# A helical minibinder against SsrA-binding protein

A surface rich in arginine poses an awkward chemical problem. Its charged groups are already well solvated, so a binder must repay the water it displaces with well-placed polar partners, while also fitting the nonpolar side chains scattered among them. The target here, SsrA-binding protein from an Acidobacteriota bacterium, presents such a surface across strands, loops and helices. All structures and binding outcomes described below come from computation rather than measurement.

Target sequence: MAEATAERVIATNRKAFFNYHVLERAEAGVALLGSEVKSIREGGLNFRDSFVEFRGGELYLVGCRIGPYSHGNIQNHAEERDRKLLLHKREILKLGGRATEKGLTIVPLRAYFRNGRVKLEIGLARGKQAHDKREALRRKDIERETRQAVKDRRG

Starting binder: NYFEQVLRNLDEEIEELREAIRELEESGDERYEKLLRNLREDLEWFENLREKFRKAYEEALRQ

In silico complex, binder last:
Amino acid sequence: MAEATAERVIATNRKAFFNYHVLERAEAGVALLGSEVKSIREGGLNFRDSFVEFRGGELYLVGCRIGPYSHGNIQNHAEERDRKLLLHKREILKLGGRATEKGLTIVPLRAYFRNGRVKLEIGLARGKQAHDKREALRRKDIERETRQAVKDRRG
Amino acid sequence: NYFEQVLRNLDEEIEELREAIRELEESGDERYEKLLRNLREDLEWFENLREKFRKAYEEALRQ
């Protein structure tokens, strides 16, 4: 029997979808407190305006909110504390180095469970210009890009 | 191909959300009620966006 990892999405980062073109994706673990894992299981994770920062040779998830665990003791965890991401050093250095390039950043894309552990998909991404975001949902912008795609297929 | 990539990305997100929702519904565990609500809201958001893209894309192809 294949040990296919059952993945269950916990949260998606809607804003990342609209704000960025994702160039590369990577899976990371997250260094979480027990109260945070419990909170996430009950829907307490909110990406908000979070991003991933390369700092001191590591990658950190910054600005992500994990709400308190409703059945925990008085003080669970600081809701928006920085959280260390867990991935191979080679990938940390590759992504961290790429994030210093003009117009590139690392953002969380979605969180999910795999084998009972919280995983985070992060993306090396380029920001979309404001007019591109607005026009991506407008008929005129979609029509322009559609015409380009049709021409490409005729070749 | 920007439009094909956008639609593929939306379809992948929608598929992942549907599977997660199904698994939680089958569990019947009330501890996950907030998570389930969050995922259903996300699914509706992505489905609406996909439909807007699909309509605009098909209209542009007819012109």

The binder has two helices joined by a short loop, and initially it cannot be placed on the target with confidence. Each variant is made from, and compared with, the best design so far, called the current lead. Mutations always refer to the binder.

## The helical faces and the region around target R14

L35E is expected to hurt binding. It puts a charge in place of a nonpolar side chain early in the second helix, but neither design docks reliably, so contacts cannot explain the difference. The starting design remains the current lead.

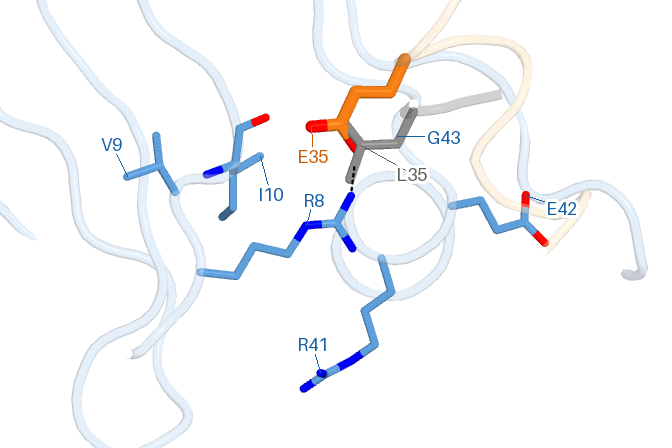
L35E beside target I10, R41 and G43, with the old side chain gray, the new one orange and target residues blue. Here and below, any dashes link polar atoms that lie close in one sampled model; some don't hold up in repeat predictions, and the text doesn't count them.

With E13K + Y57S, predicted affinity increases, and the pair is carried forward. The binder now takes up a defined position, although the new contacts do not show why: its K13, in the first helix, lies near the like charges of target R25 and R110, and its S57, in the second, makes no lasting contact. Neither mutation can be credited separately.

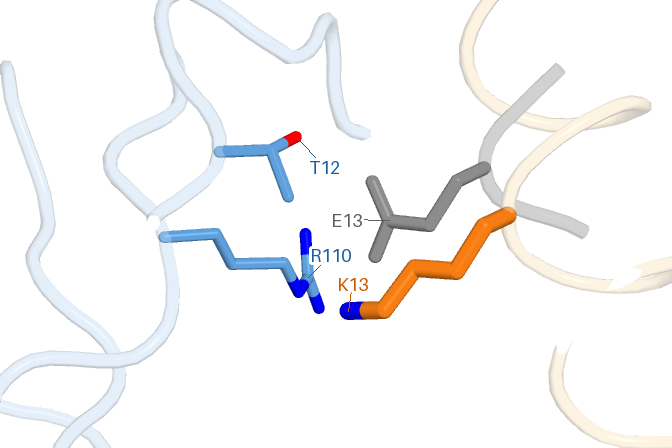
E13K with target T12 and R110.

Predicted affinity falls sharply for D42K + A56I. In the current lead's second helix, D42 forms a salt bridge with target R14, while A56 only grazes target R139. The variant has no dependable binding mode. Facing an arginine with lysine is a plausible cause, though the bulkier isoleucine may contribute.

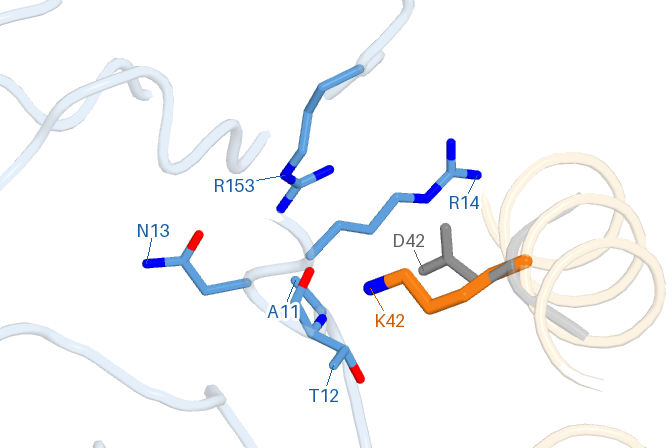
D42K, overlaid on the earlier pose, near target T12, R14 and R153.

D42S alone is also expected to hurt, and it too leaves the docking uncertain. Serine introduces neither bulk nor repulsion, which suggests that the negative charge facing target R14 is valuable in itself. The aspartate stays.

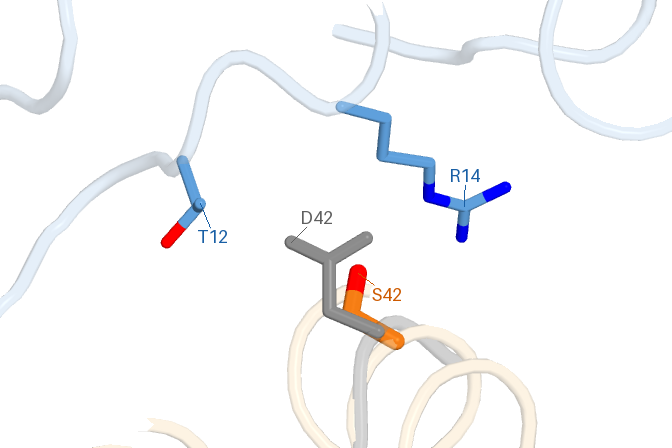
D42S, overlaid on the earlier pose, beside target T12 and R14.

L10M + L35F + F46M brings a large decrease in predicted affinity. All three original binder residues make nonpolar contacts: L10 with target F17, L35 with target I10 and G43, and F46 with target T12 and F17. The backbone of L35 also hydrogen-bonds to that of target E42. The replacements remain hydrophobic, yet the complex is no longer well defined, so shape probably matters at one or more of these positions.

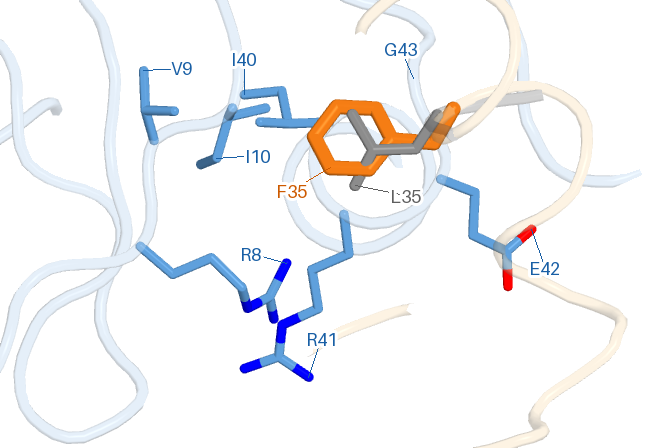
L35F, overlaid on the earlier pose, among target I10, R41, E42 and G43.

For K34R + L35I, predicted affinity falls. Binder K34 had rested against target G43 and hydrogen-bonded to the backbone of target G155, while neighboring L35 covered target I10 and G43. Both mutations preserve chemical class, but the variant cannot be positioned reliably, and their effects cannot be separated.

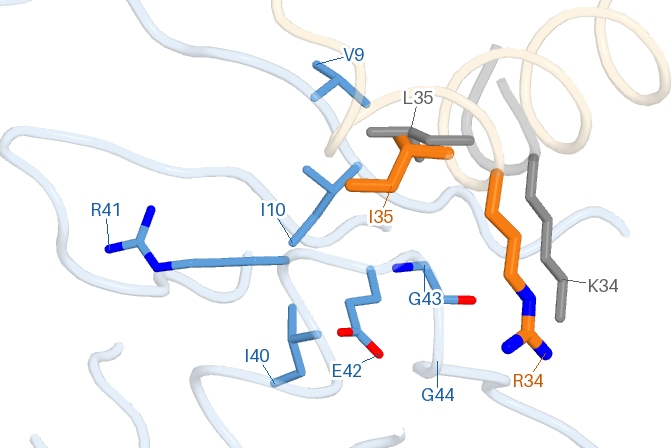
K34R + L35I near target I10, E42 and G43.

E59D leaves predicted affinity essentially unchanged. The shorter acid, near the end of the second helix, gives up a salt bridge with target R139, while binder E41 gains a backbone hydrogen bond to target R14. These changes may offset each other, or the bridge may contribute little. The current lead keeps its glutamate.

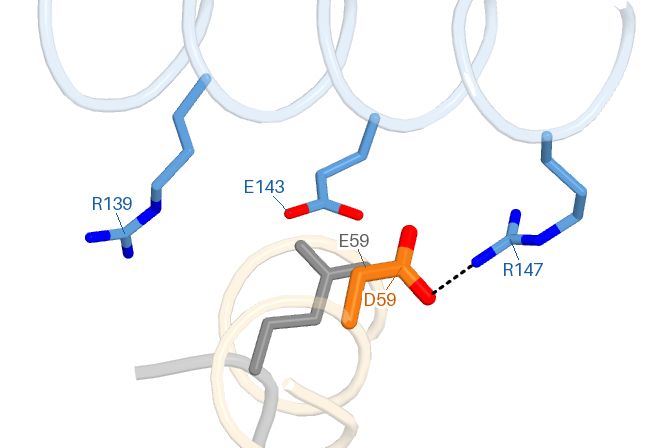
E59D with target R139, E143 and R147.

## The patch around target F17 and the adjoining helix

Predicted affinity rises with W45F, which joins the current lead. The tryptophan in the middle of the second helix lay against target R14 and A149, and phenylalanine keeps both contacts while adding target T146. Elsewhere, binder A20 meets target R8, and binder E41 makes a backbone hydrogen bond to target R14. The smaller ring probably lets the helix seat more closely while still covering the arginine.

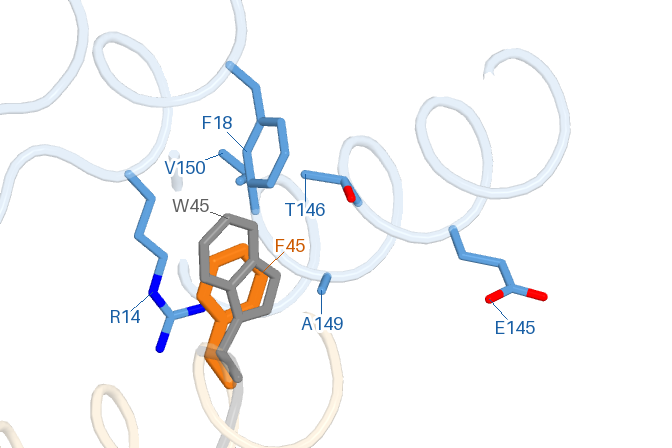
W45F among target R14, T146, A149 and V150.

K13W + N38L is expected to hurt. Binder K13 had touched target F17 while lying near the positive charge of target R110, and tryptophan spreads across target T12, F17 and L109. Binder L38 contacts target G43 and R154, but its side chain cannot make asparagine's hydrogen bond to the G43 backbone.

The interface also rearranges. Binder D42 and F46 gain contacts with target T12 and R14, respectively, while binder E16, K34 and E41 lose contacts with target R110, G43 and R14. The added nonpolar surface apparently does not repay these losses, and the pair is dropped.

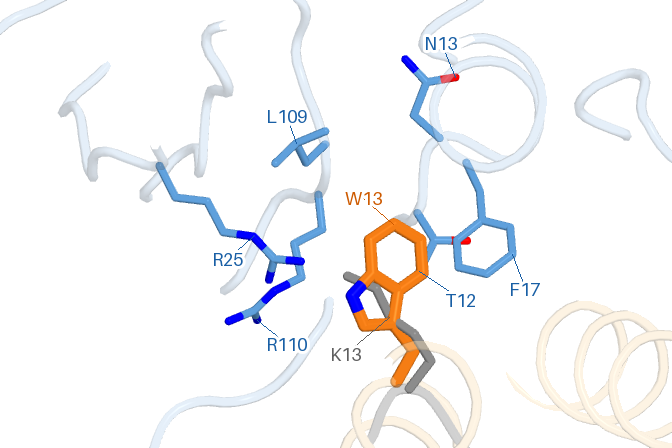
K13W beside target T12, F17, L109 and R110.

With K52H + Q63Y, predicted affinity decreases steeply. Binder K52 had lain along target E145 and formed a salt bridge with it, whereas the terminal Q63 had no steady partner. The variant lacks a trustworthy pose. Histidine is shorter than lysine and mostly neutral, making the lost bridge the likelier cause, though the tyrosine is not excluded.

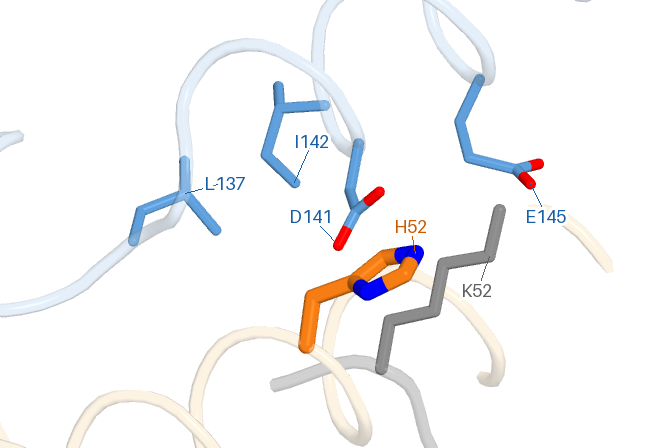
K52H near target D141, I142 and E145.

L49W is expected to hurt badly. The leucine reaches from the second helix to target F17, and with tryptophan in its place no convincing complex emerges. The large, rigid indole probably exceeds the available space.

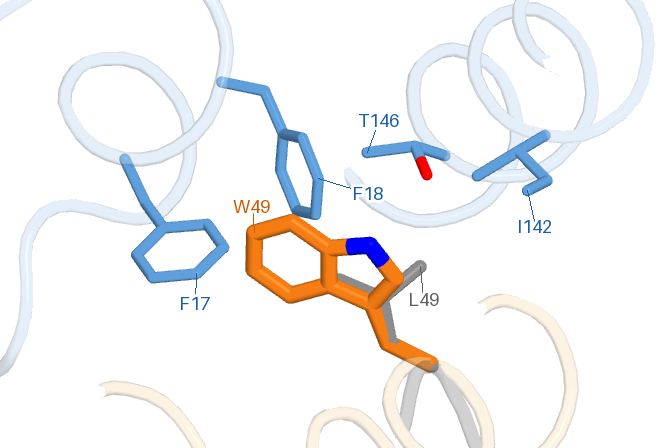
L49W, overlaid on the earlier pose, near target F17, F18, I142 and T146.

A large fall in predicted affinity accompanies F46I + K55R, and the docking again becomes uncertain. Binder F46 had covered target T12 and F17, while K55 only brushed target R138. A branched isoleucine may be a poor substitute for the flat ring. Both variants that replace F46 fare poorly, although neither changes it alone.

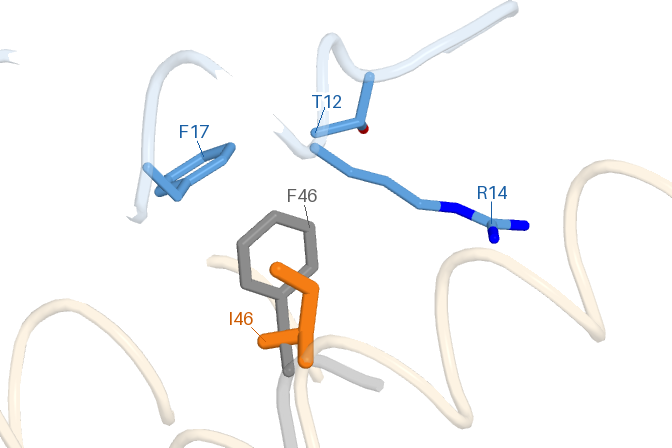
F46I beside target T12, R14 and F17.

Predicted affinity falls heavily with L35I alone. The leucine's contacts with target I10 and G43 give way to a poorly defined complex. Isoleucine has the same volume but branches closer to the backbone, a shape that this version of the interface seems not to accommodate.

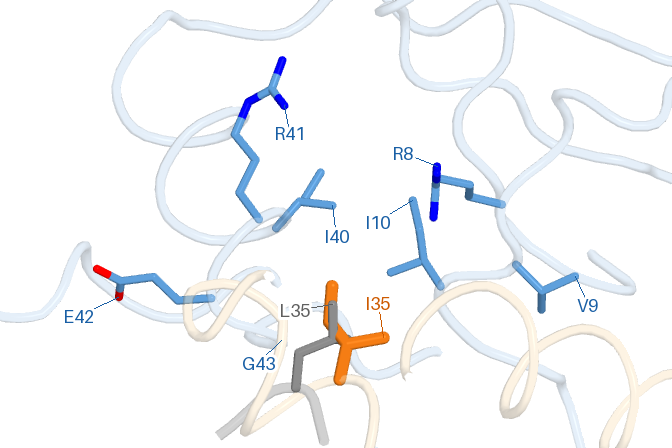
L35I among target V9, I10, R41 and G43.

K52F likewise causes a large decrease in predicted affinity, leaving no reliable pose. Phenylalanine offers a contact surface but no charge to pair with target E145. Together with the histidine variant, this suggests that the position needs a flexible, positively charged side chain. The current lead is unchanged.

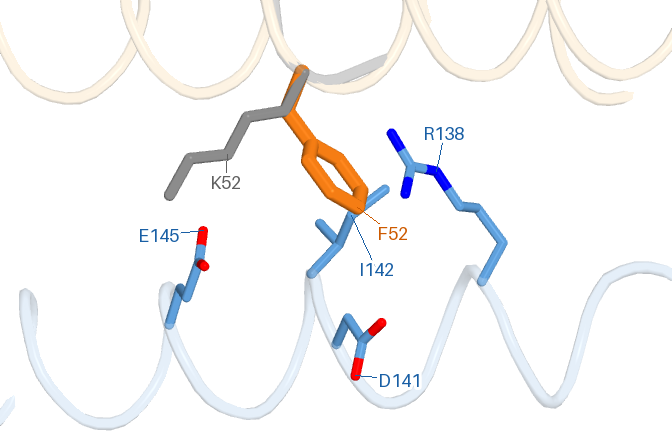
K52F, overlaid on the earlier pose, near target R138, D141, I142 and E145.

## The binder's turn and the strand around target V9

Predicted affinity increases greatly with L24Y + L35I, and both mutations are carried forward. Late in the first helix, tyrosine keeps leucine's contact with target R8 and adds a hydrogen bond to the backbone of target V9. Binder I35 still touches target I10, but now meets target R41 instead of G43. Binder Y32 gains target F113, and binder A20 moves from target R8 to V9, while the salt bridges from binder E16 to target R110 and from binder E23 to target R8 are lost.

Because L35I alone is strongly unfavorable in the same background, the gain depends on the tyrosine. Its hydrogen bond may set a position in which isoleucine fits, but without L24Y alone it is unclear whether isoleucine adds anything.

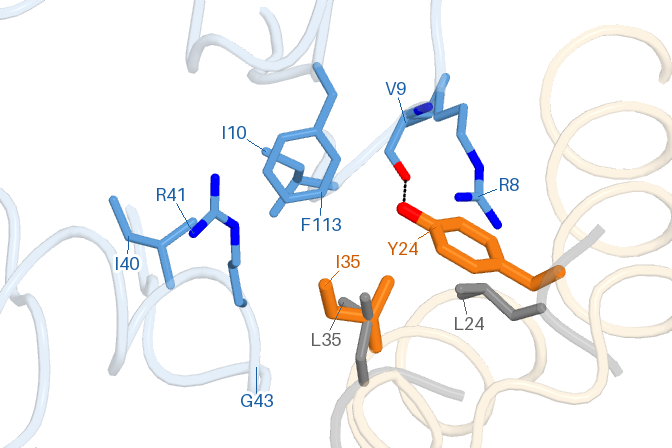
L24Y + L35I with target R8, V9, I10, R41 and F113.

A20S + S27D + K34G is expected to help, and becomes the current lead. Serine preserves alanine's contact with target V9 and adds a hydrogen bond to its backbone. At the end of the first helix, aspartate turns a glancing contact with target R8 into a salt bridge. Glycine gives up most of lysine's contact with target E42 and G43.

Binder E16 also regains its bridge to target R110, binder E59 reaches target R138, and binder R31 approaches the like charge of target R41. The new polar bonds plausibly explain the gain, though no single mutation is isolated.

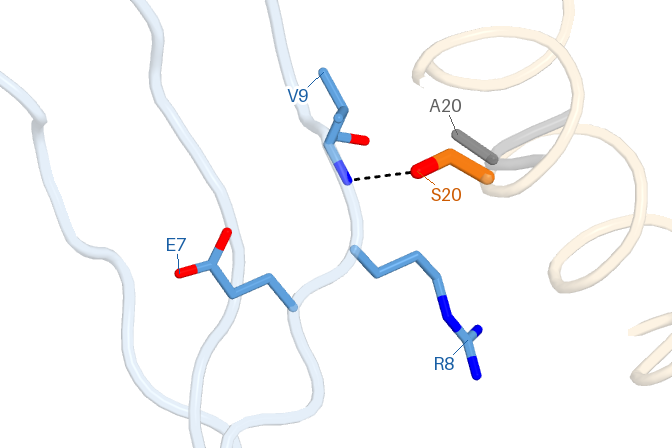
A20S beside target E7, R8 and V9.

For K13E + R31E + L39N, predicted affinity decreases. In the binder's loop, E31 replaces a like-charge encounter with a salt bridge to target R41, and binder L49 gains contact with target F17. However, binder E13 scarcely reaches target T12, where lysine had covered both T12 and F17. Binder N39 trades leucine's nonpolar contact with target V9 for a hydrogen bond to its backbone, and binder E16 and E59 lose contact with target V9 and R138. The lost packing may outweigh the new polar bonds, and the variant is set aside.

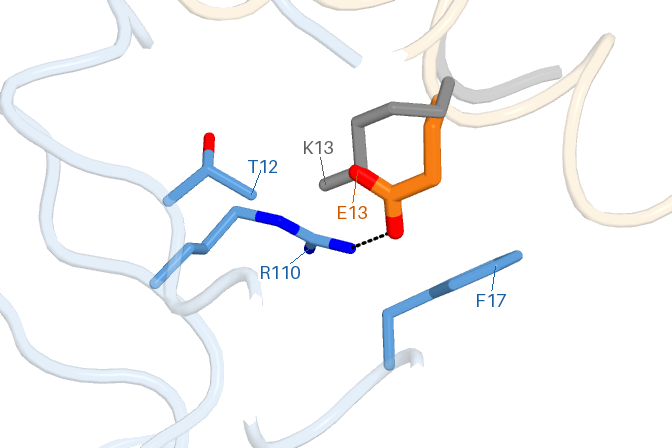
K13E with target T12, F17 and R110.

R31E + D42S is expected to hurt severely. It removes the positive charge near target R41, but also the binder aspartate that now bridges both target R14 and R153, and no credible docking remains. Since D42S was unfavorable alone in an earlier lead, it is the likelier cause, although R31E is never examined by itself.

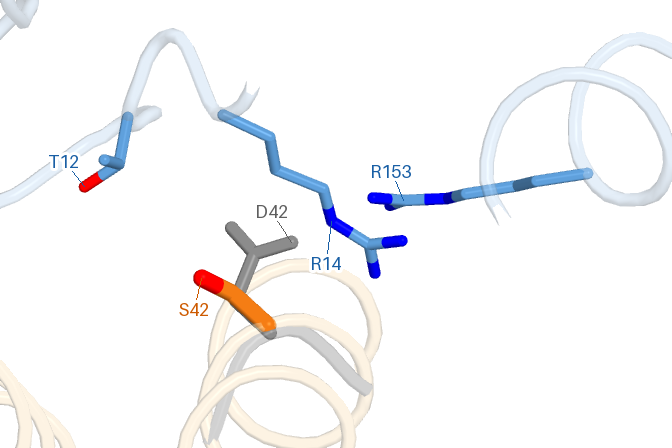
D42S, overlaid on the earlier pose, near target T12, R14 and R153.

## The interface as a whole

The best design carries E13K + A20S + L24Y + S27D + K34G + L35I + W45F + Y57S. Its predicted affinity is far above that of the start, and its interface is modelled with confidence.

Final binder: NYFEQVLRNLDEKIEELRESIREYEEDGDERYEGILRNLREDLEFFENLREKFRKASEEALRQ

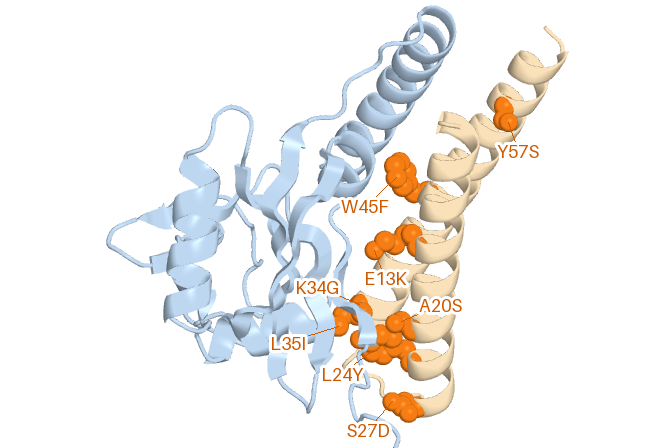
The final complex, with the target pale blue, the binder pale orange and side chains that differ from the start shown as orange spheres.

The predictions favor a closely fitted nonpolar center flanked by matched charges. The clearest charge preferences are an acid at binder position 42, facing target R14 and R153, and lysine at position 52, facing target E145. Binder E16, E23, D27, E41 and E59 supply further salt bridges to target arginines, with less evidence for their individual value.

In the center, the favored arrangement has binder L10, K13 and F46 around target F17, leucine at position 49, and phenylalanine rather than tryptophan at position 45 against target R14. Along the target strand, it has binder S20 and Y24 hydrogen-bonding to the V9 backbone, with binder L39 and I35 covering target V9 and I10.

The predictions argue against neutralizing position 42 or 52, placing a large ring at position 49, or using isoleucine at position 35 without the accompanying tyrosine. They also discourage giving up established packing for an extra polar bond.